# Antibody Fv variants against a bacterial YlxR domain-containing protein

Target, a bacterial YlxR domain-containing protein: MKAKRIPERFCLGCQESRPKKDLLRIVRSPEGEFSVDVTGKKAGRGAYICRSMACLERARKSRALERSFKSPIAPVVYDMLANELKGLEG

Starting Fv, numbered sequentially along each chain: VH: EVQLVESGAEVKKPGSSVKVSCKASGDGFIYDNTSWVRQAPGQGLEWMGGIIPLTDTANYAQKFQGRVTITADESTSTAYMELSSLRSEDTAVYYCARDGLDDDIDNYPGFALGVWGQGTTVTVSS VL: QSALTQPASVSGSLGQSVTISCTGSSSNIKYNVRMSWYQQHPGKAPNLMIYDTTRRSGVSNRFSGSKSGNTASLTISGLQAEDEADYYCSSGAGPNIIVFGGGTKLTVL

Predicted complex (target, then binder):
Amino acid sequence: MKAKRIPERFCLGCQESRPKKDLLRIVRSPEGEFSVDVTGKKAGRGAYICRSMACLERARKSRALERSFKSPIAPVVYDMLANELKGLEG
Amino acid sequence: EVQLVESGAEVKKPGSSVKVSCKASGDGFIYDNTSWVRQAPGQGLEWMGGIIPLTDTANYAQKFQGRVTITADESTSTAYMELSSLRSEDTAVYYCARDGLDDDIDNYPGFALGVWGQGTTVTVSS
Amino acid sequence: QSALTQPASVSGSLGQSVTISCTGSSSNIKYNVRMSWYQQHPGKAPNLMIYDTTRRSGVSNRFSGSKSGNTASLTISGLQAEDEADYYCSSGAGPNIIVFGGGTKLTVL
Repeated sequence: MKAKRIPERFCLGCQESRPKKDLLRIVRSPEGEFSVDVTGKKAGRGAYICRSMACLERARKSRALERSFKSPIAPVVYDMLANELKGLEG
Repeated sequence: EVQLVESGAEVKKPGSSVKVSCKASGDGFIYDNTSWVRQAPGQGLEWMGGIIPLTDTANYAQKFQGRVTITADESTSTAYMELSSLRSEDTAVYYCARDGLDDDIDNYPGFALGVWGQGTTVTVSS
Repeated sequence: QSALTQPASVSGSLGQSVTISCTGSSSNIKYNVRMSWYQQHPGKAPNLMIYDTTRRSGVSNRFSGSKSGNTASLTISGLQAEDEADYYCSSGAGPNIIVFGGGTKLTVL
């Protein structure tokens, strides 16, 4: 029995390729709303960061979400990501 | 629709500097990386560096570190590349190019150059 | 030092297919997930044809991209005279750093 290969994506924080399962996905819905996609099934354009506060802070400082989505990113989006990461870390 | 228009051809003497401009029309200048790519006669493409106008952050290929300065002016949607201490081997066409993706639903900026300027010929001769 | 290796030249007859390869070095594996392909005719700026494996809007379906590991491939089917050009691959080479392959001259016989 062979282990299933896990797709990789770039973390916007550290800009390194990581297994998708180790990343947190932020999605902009077709209606333009941002949310954290914990299931991987939400429709829309997605971006990824490592599941760490360090990579979230790198992405915030480099404005990586704004560049990836080519739009302003409201502070509440960063708050949602931070809260999701705190939940994962306990 | 985004278009990039570069400044005109230059003839320079060794030891001097050249500054090429790249004016963007259309939206998105501050969010997109603008890269500079050169091509010497009969040679391949060579990435020199780029700038992220949103953060005013420039990145350079190691070969050009110390000789190239890339800047951006948001008010005019114009990027600039200045190459100093010119040598004959700097004779080339200098392109500006901007990242842009038509259909990528999992977006990562800066990996594909979708819009190119017409190129600026710089000739360095004594 | 190029992180991307391409053959210097390839050739094919009108109506046939040709494949151009681009292989990244082991030191760039984590940045080589998405490679892009450009076509350049003499005297013209490069034109982005394929990003990752997606054909850019407006590019003929005779052009296709594929990848396996750190190797990307550009396949051109139904070769036409206007396909004669130089072809470049590119990928990331570090945070906000891009690298091009050395280029491949395609000759249509």

Every structure and binding outcome here came from prediction, not measurement.

## 1. Heavy-chain Ile105Asp

There was reason to expect that heavy-chain Ile105Asp left binding about as strong as in the starting design. In CDR-H3, isoleucine had only grazed target Arg45. Aspartate formed a salt bridge with target Arg25, but neighbouring heavy-chain Asp106 lost its bridge to target Arg9, so the changes may have cancelled. The starting design remained the incumbent.

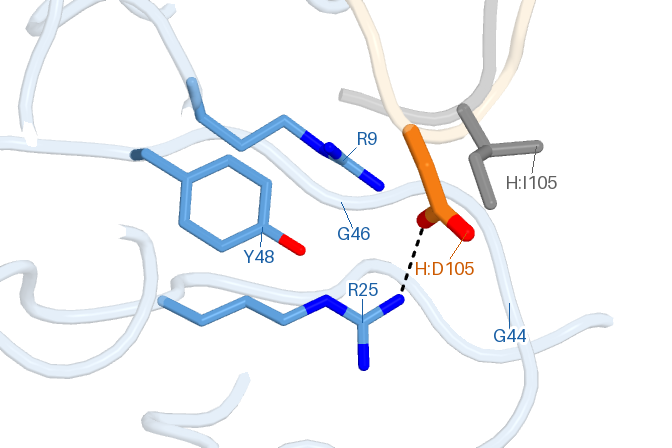
Heavy-chain Ile105Asp, with the old binder laid onto the new pose, showing the old side chain in gray, the new in orange, and target Arg9, Arg25 and Tyr48 in blue. Dashes in these pictures mark polar contacts in a single prediction; only those that persist from model to model count as bonds in the text.

## 2. Heavy-chain Asp32Leu

After heavy-chain Asp32Leu, predicted affinity held, and the incumbent stayed. This CDR-H1 position exchanged a salt bridge with target Lys70 for packing against the same residue. Lysine offers a hydrocarbon stem as well as a charged tip, which may explain why either partner served.

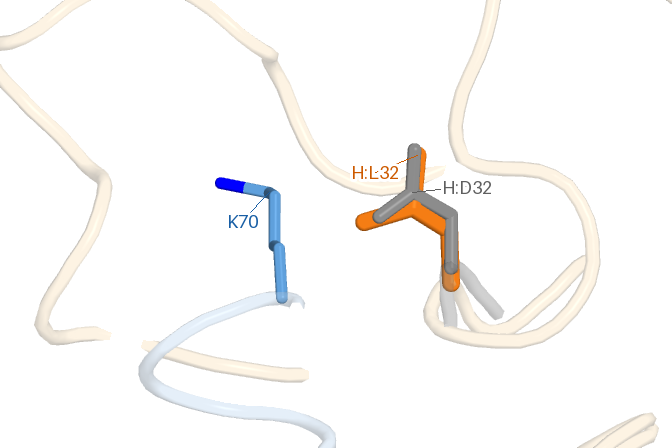
Heavy-chain Asp32Leu beside target Lys70.

## 3. Heavy-chain Tyr31Ser

The heavy-chain Tyr31Ser variant gave a large loss of predicted affinity and was dropped. The CDR-H1 tyrosine had rested against target Glu66, Lys70 and Ser71. The variant could not be placed reliably on the target, so its contacts were unknown, but serine was probably too small to replace the ring's broad surface.

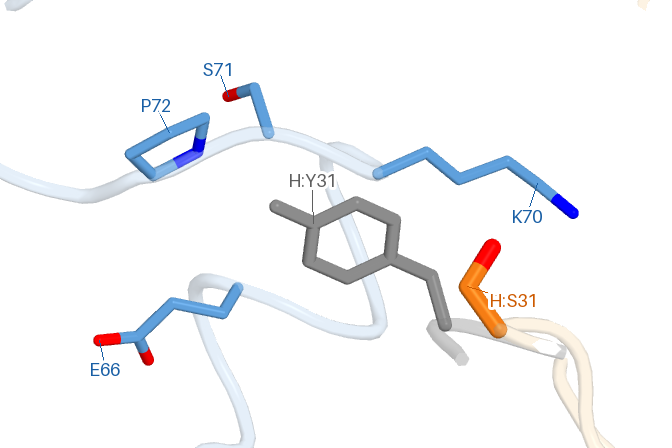
Heavy-chain Tyr31Ser laid onto the earlier design's pose, with target Glu66, Lys70, Ser71 and Pro72.

## 4. Heavy-chain Ile52Glu

Heavy-chain Ile52Glu was expected to make binding neither stronger nor weaker, and was not kept. In CDR-H2, packing against target Arg67 gave way to a salt bridge with it, while light-chain Asn96 lost a backbone hydrogen bond to target Gln15. The new charge pair may merely have repaid what was lost.

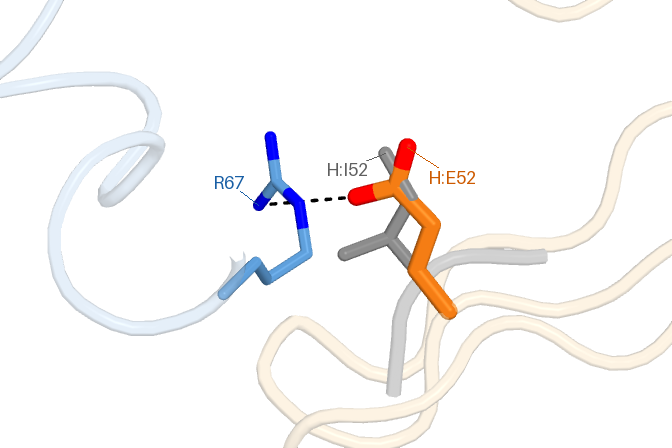
Heavy-chain Ile52Glu beside target Arg67.

## 5. Heavy-chain Asp106Glu

With heavy-chain Asp106Glu, modelled affinity stayed about level, leaving the incumbent in place. The CDR-H3 aspartate had bridged to target Arg9 and Arg25 and lain against target Tyr48. Glutamate kept the latter two contacts and added a hydrogen bond to Tyr48, but held Arg9 through a backbone hydrogen bond instead. Heavy-chain Tyr108 also lost its packing with target Phe10. The longer acid apparently redistributed contacts without net benefit.

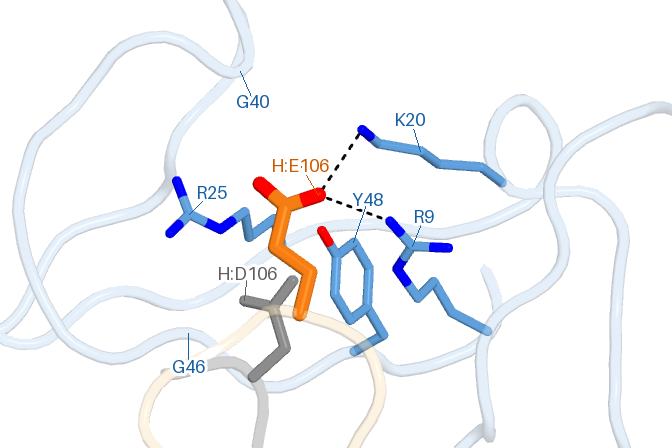
Heavy-chain Asp106Glu among target Arg9, Lys20, Arg25 and Tyr48.

## 6. Light-chain Val33Ser and Gly92Leu

The variant combining light-chain Val33Ser and Gly92Leu gave a predicted affinity gain and became the incumbent. In CDR-L1, valine had packed against target Phe10 and Ser17, whereas serine hydrogen-bonded to target Glu8 and Ser17. In CDR-L3, leucine covered target Phe10, where glycine had made no lasting contact.

Light-chain Lys30 also gained a backbone-to-backbone hydrogen bond with target Ser17, and light-chain Tyr31 settled against target Gln15 and Glu16. The pair plausibly matched a hydroxyl to polar neighbours and a hydrocarbon to the aromatic ring, though this comparison could not divide the credit.

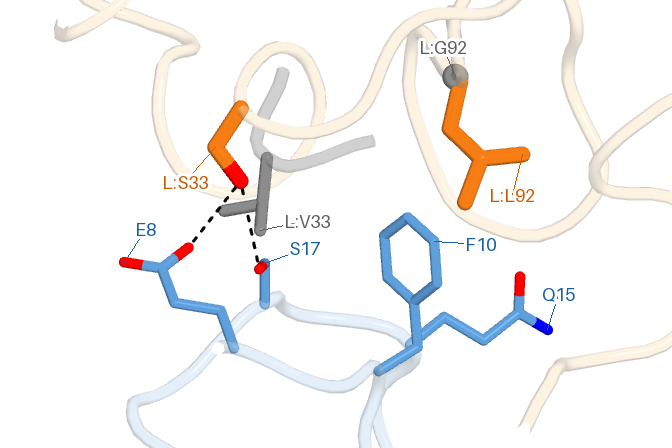
Light-chain Val33Ser and Gly92Leu, with the old binder laid onto the new pose, near target Glu8, Phe10, Gln15 and Ser17.

## 7. Heavy-chain Ile105Asp

On the new incumbent, there was reason to expect that heavy-chain Ile105Asp strengthened binding, and it was carried forward. Neither residue at this CDR-H3 position touched the target consistently, so the contacts did not explain the gain. The same substitution had been neutral in variant 1, suggesting that its value depended on the light-chain background.

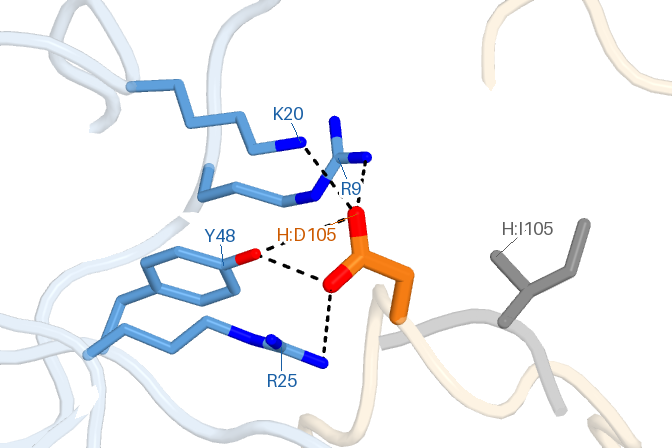
Heavy-chain Ile105Asp with target Arg9, Lys20, Arg25 and Tyr48.

## 8. Light-chain Ser33Val

As a result of light-chain Ser33Val, predicted affinity decreased, so serine stayed. In these models both CDR-L1 residues only brushed target Glu8 and Ser17, and the variant even gained a salt bridge between heavy-chain Asp102 and target Arg45. The contacts did not account for the loss, but this reversion isolated a contribution from serine, which perhaps suited the polar surroundings better.

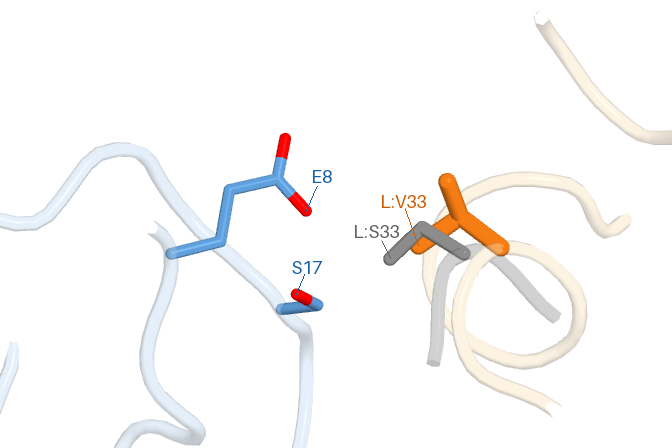
Light-chain Ser33Val near target Glu8 and Ser17.

## 9. Heavy-chain Asp32Glu and Thr55Arg

Pairing heavy-chain Asp32Glu with Thr55Arg led to a predicted affinity loss, and neither was kept. Glutamate preserved the CDR-H1 salt bridge to target Lys70. In CDR-H2, threonine had leaned on target Arg63; arginine instead lay against target Ser62 and hydrogen-bonded to its backbone, bringing positive charge near target Arg67. Repulsion may have outweighed the contacts gained by heavy-chain Tyr31 and Pro109, although neither substitution was tested alone.

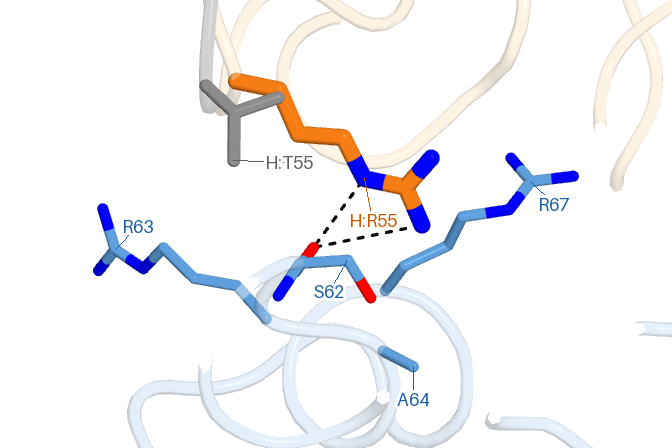
Heavy-chain Thr55Arg with target Ser62, Arg63, Ala64 and Arg67.

## 10. Heavy-chain Ile52Arg and light-chain Arg34Ile

Heavy-chain Ile52Arg with light-chain Arg34Ile was expected to make binding far weaker, and the incumbent stood. The new CDR-H2 arginine scarcely met target Arg67, against which isoleucine had packed. The new CDR-L1 isoleucine retained contact with target Phe10 but not Ser17. Reduced packing and an arginine facing another arginine were plausible causes, but their shares could not be separated.

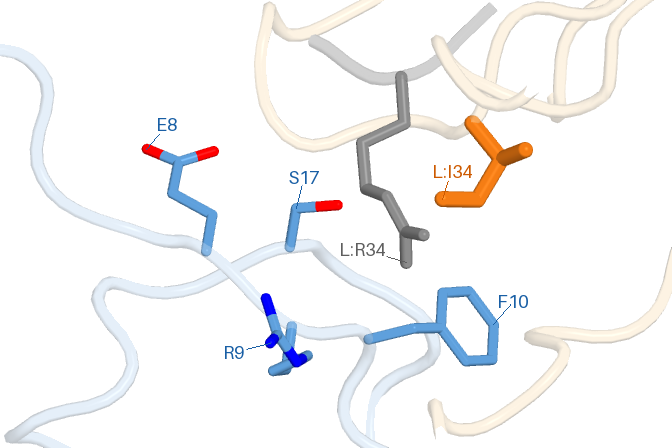
Light-chain Arg34Ile with target Glu8, Arg9, Phe10 and Ser17.

## 11. Heavy-chain Pro109Leu

As a result of heavy-chain Pro109Leu, computed affinity increased, and the variant became the incumbent. The CDR-H3 proline had made no persistent contact in the previous incumbent, whereas leucine nestled against target Leu12, Arg67 and Ser68. Its branched side chain probably filled space that the compact proline ring could not. The gain came despite light-chain Arg34 now sitting near the like-charged target Arg9.

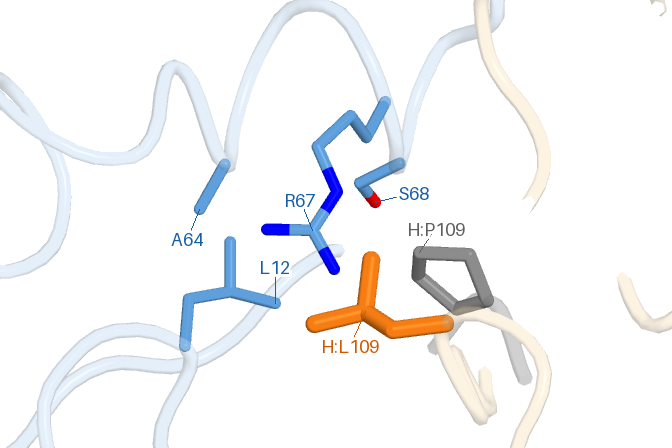
Heavy-chain Pro109Leu with target Leu12, Ala64, Arg67 and Ser68.

## 12. Heavy-chain Leu109Phe

The heavy-chain Leu109Phe variant showed a predicted affinity loss, so leucine was retained. Phenylalanine gave up the packing with target Leu12, Arg67 and Ser68 and only skimmed target Phe10. Although heavy-chain Asp106 and Asn107 gained contacts, heavy-chain Asp104 lost its backbone pairing with target Gly46, and heavy-chain Asp105 lost the salt bridge and backbone hydrogen bond it had by then formed with target Arg9. The rigid ring probably fitted poorly and displaced CDR-H3.

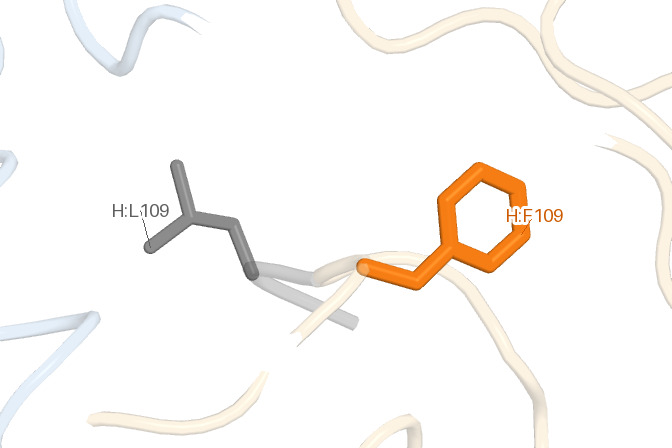
Heavy-chain Leu109Phe, with the old binder laid onto the new pose and no target residue near enough to draw.

## 13. Heavy-chain Leu54His

There was reason to expect that heavy-chain Leu54His made binding much weaker, and it was set aside. The CDR-H2 leucine had lain against target Arg63 and Glu66, while histidine hardly reached Arg63. Heavy-chain Tyr108 gained contacts with target Leu12 and Arg67, but heavy-chain Asp104 lost its bond to target Gly46, and heavy-chain Asp105 its bonds to target Arg25 and Tyr48. A polar ring seemed a poor replacement for leucine against the stems of charged side chains.

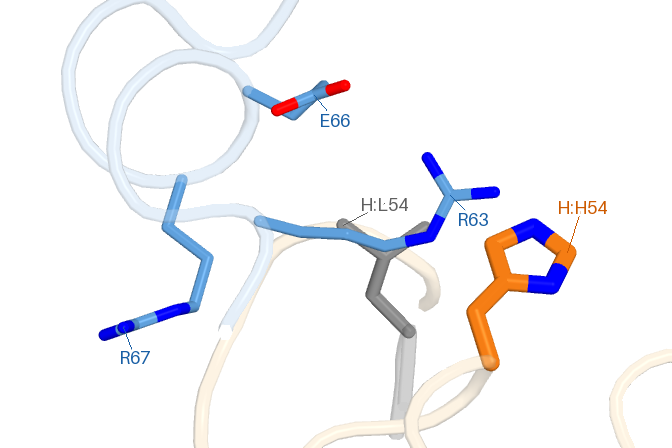
Heavy-chain Leu54His with target Arg63, Glu66 and Arg67.

## 14. Heavy-chain Asp105Ile and light-chain Arg34Phe

With heavy-chain Asp105Ile and light-chain Arg34Phe, predicted affinity fell, and the incumbent stayed. The CDR-H3 aspartate had formed salt bridges with target Arg9, Lys20 and Arg25 and a hydrogen bond with target Tyr48; isoleucine merely grazed target Arg45. In CDR-L1, arginine's packing with target Glu8, Phe10 and Ser17 became phenylalanine's with target Arg9 and Phe10. Removing the acid from a basic cluster was a likely cost, consistent with variant 7, though the light-chain substitution may also have mattered.

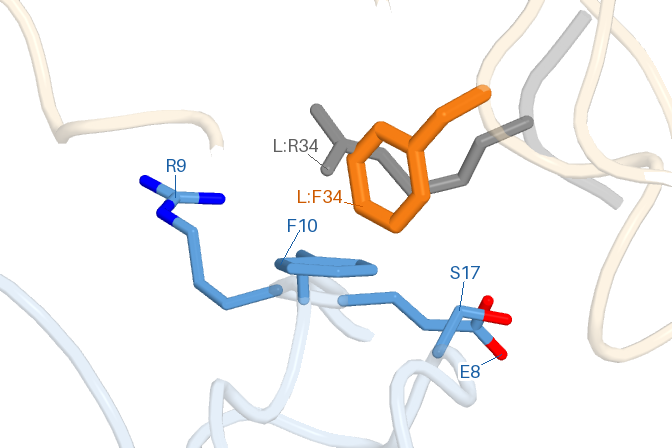
Light-chain Arg34Phe with target Glu8, Arg9, Phe10 and Ser17.

## 15. Heavy-chain Asp106Gln and Phe111Ser

The variant carrying heavy-chain Asp106Gln and Phe111Ser lost predicted affinity and was not adopted. In CDR-H3, aspartate had packed against target Arg9 and phenylalanine against target Gln15. Glutamine made only glancing contact, and serine made none that lasted. Some contacts appeared elsewhere, but heavy-chain Asp105 lost its bridge to target Arg9, and the loop's backbone pairing with target Gly46 disappeared. Less negative charge, less packing, or both could have been responsible.

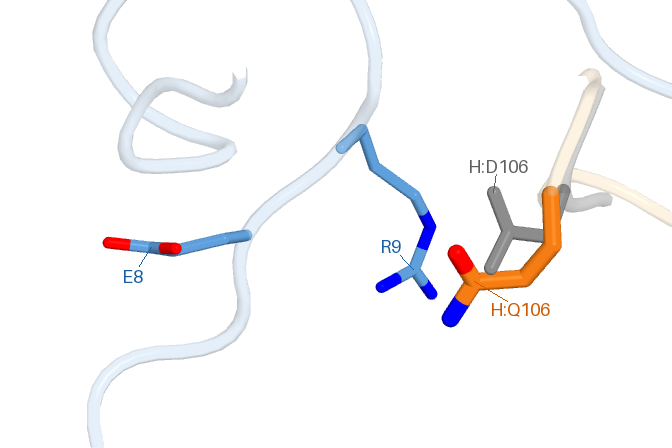
Heavy-chain Asp106Gln near target Glu8 and Arg9.

## The best design and what the predictions favored

The best design carried light-chain Val33Ser and Gly92Leu with heavy-chain Ile105Asp and Pro109Leu. Its predicted binding was far better than the starting design's, and its interface was modelled with confidence.

Final Fv: VH: EVQLVESGAEVKKPGSSVKVSCKASGDGFIYDNTSWVRQAPGQGLEWMGGIIPLTDTANYAQKFQGRVTITADESTSTAYMELSSLRSEDTAVYYCARDGLDDDDDNYLGFALGVWGQGTTVTVSS VL: QSALTQPASVSGSLGQSVTISCTGSSSNIKYNSRMSWYQQHPGKAPNLMIYDTTRRSGVSNRFSGSKSGNTASLTISGLQAEDEADYYCSSLAGPNIIVFGGGTKLTVL

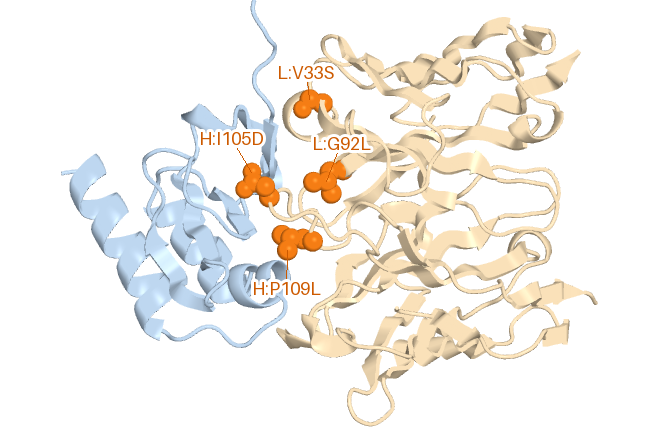
The whole final complex, with the target pale blue, the binder pale orange and side chains that differ from the start as orange spheres.

Along the target stretch from Arg63 to Ser71, the predictions favored well-fitted packing: an aromatic ring at heavy-chain Tyr31 and aliphatic side chains at heavy-chain Leu54 and Leu109. Heavy-chain positions 32 and 52 accepted either an acid or an aliphatic residue. Facing target Arg9, Lys20 and Arg25, heavy-chain Asp105 was preferred once the light-chain pair was present. Around target Glu8, Phe10 and Ser17, the predictions favored small, polar light-chain Ser33, accompanied by hydrophobic light-chain Leu92, which was never tested alone.

They disfavored serine at heavy-chain 31, histidine at heavy-chain 54 and phenylalanine at heavy-chain 109. On the weaker evidence of paired substitutions, they also argued against placing arginine near target Arg67, making light-chain Arg34 hydrophobic, or removing the charge of heavy-chain Asp106 together with the ring of heavy-chain Phe111.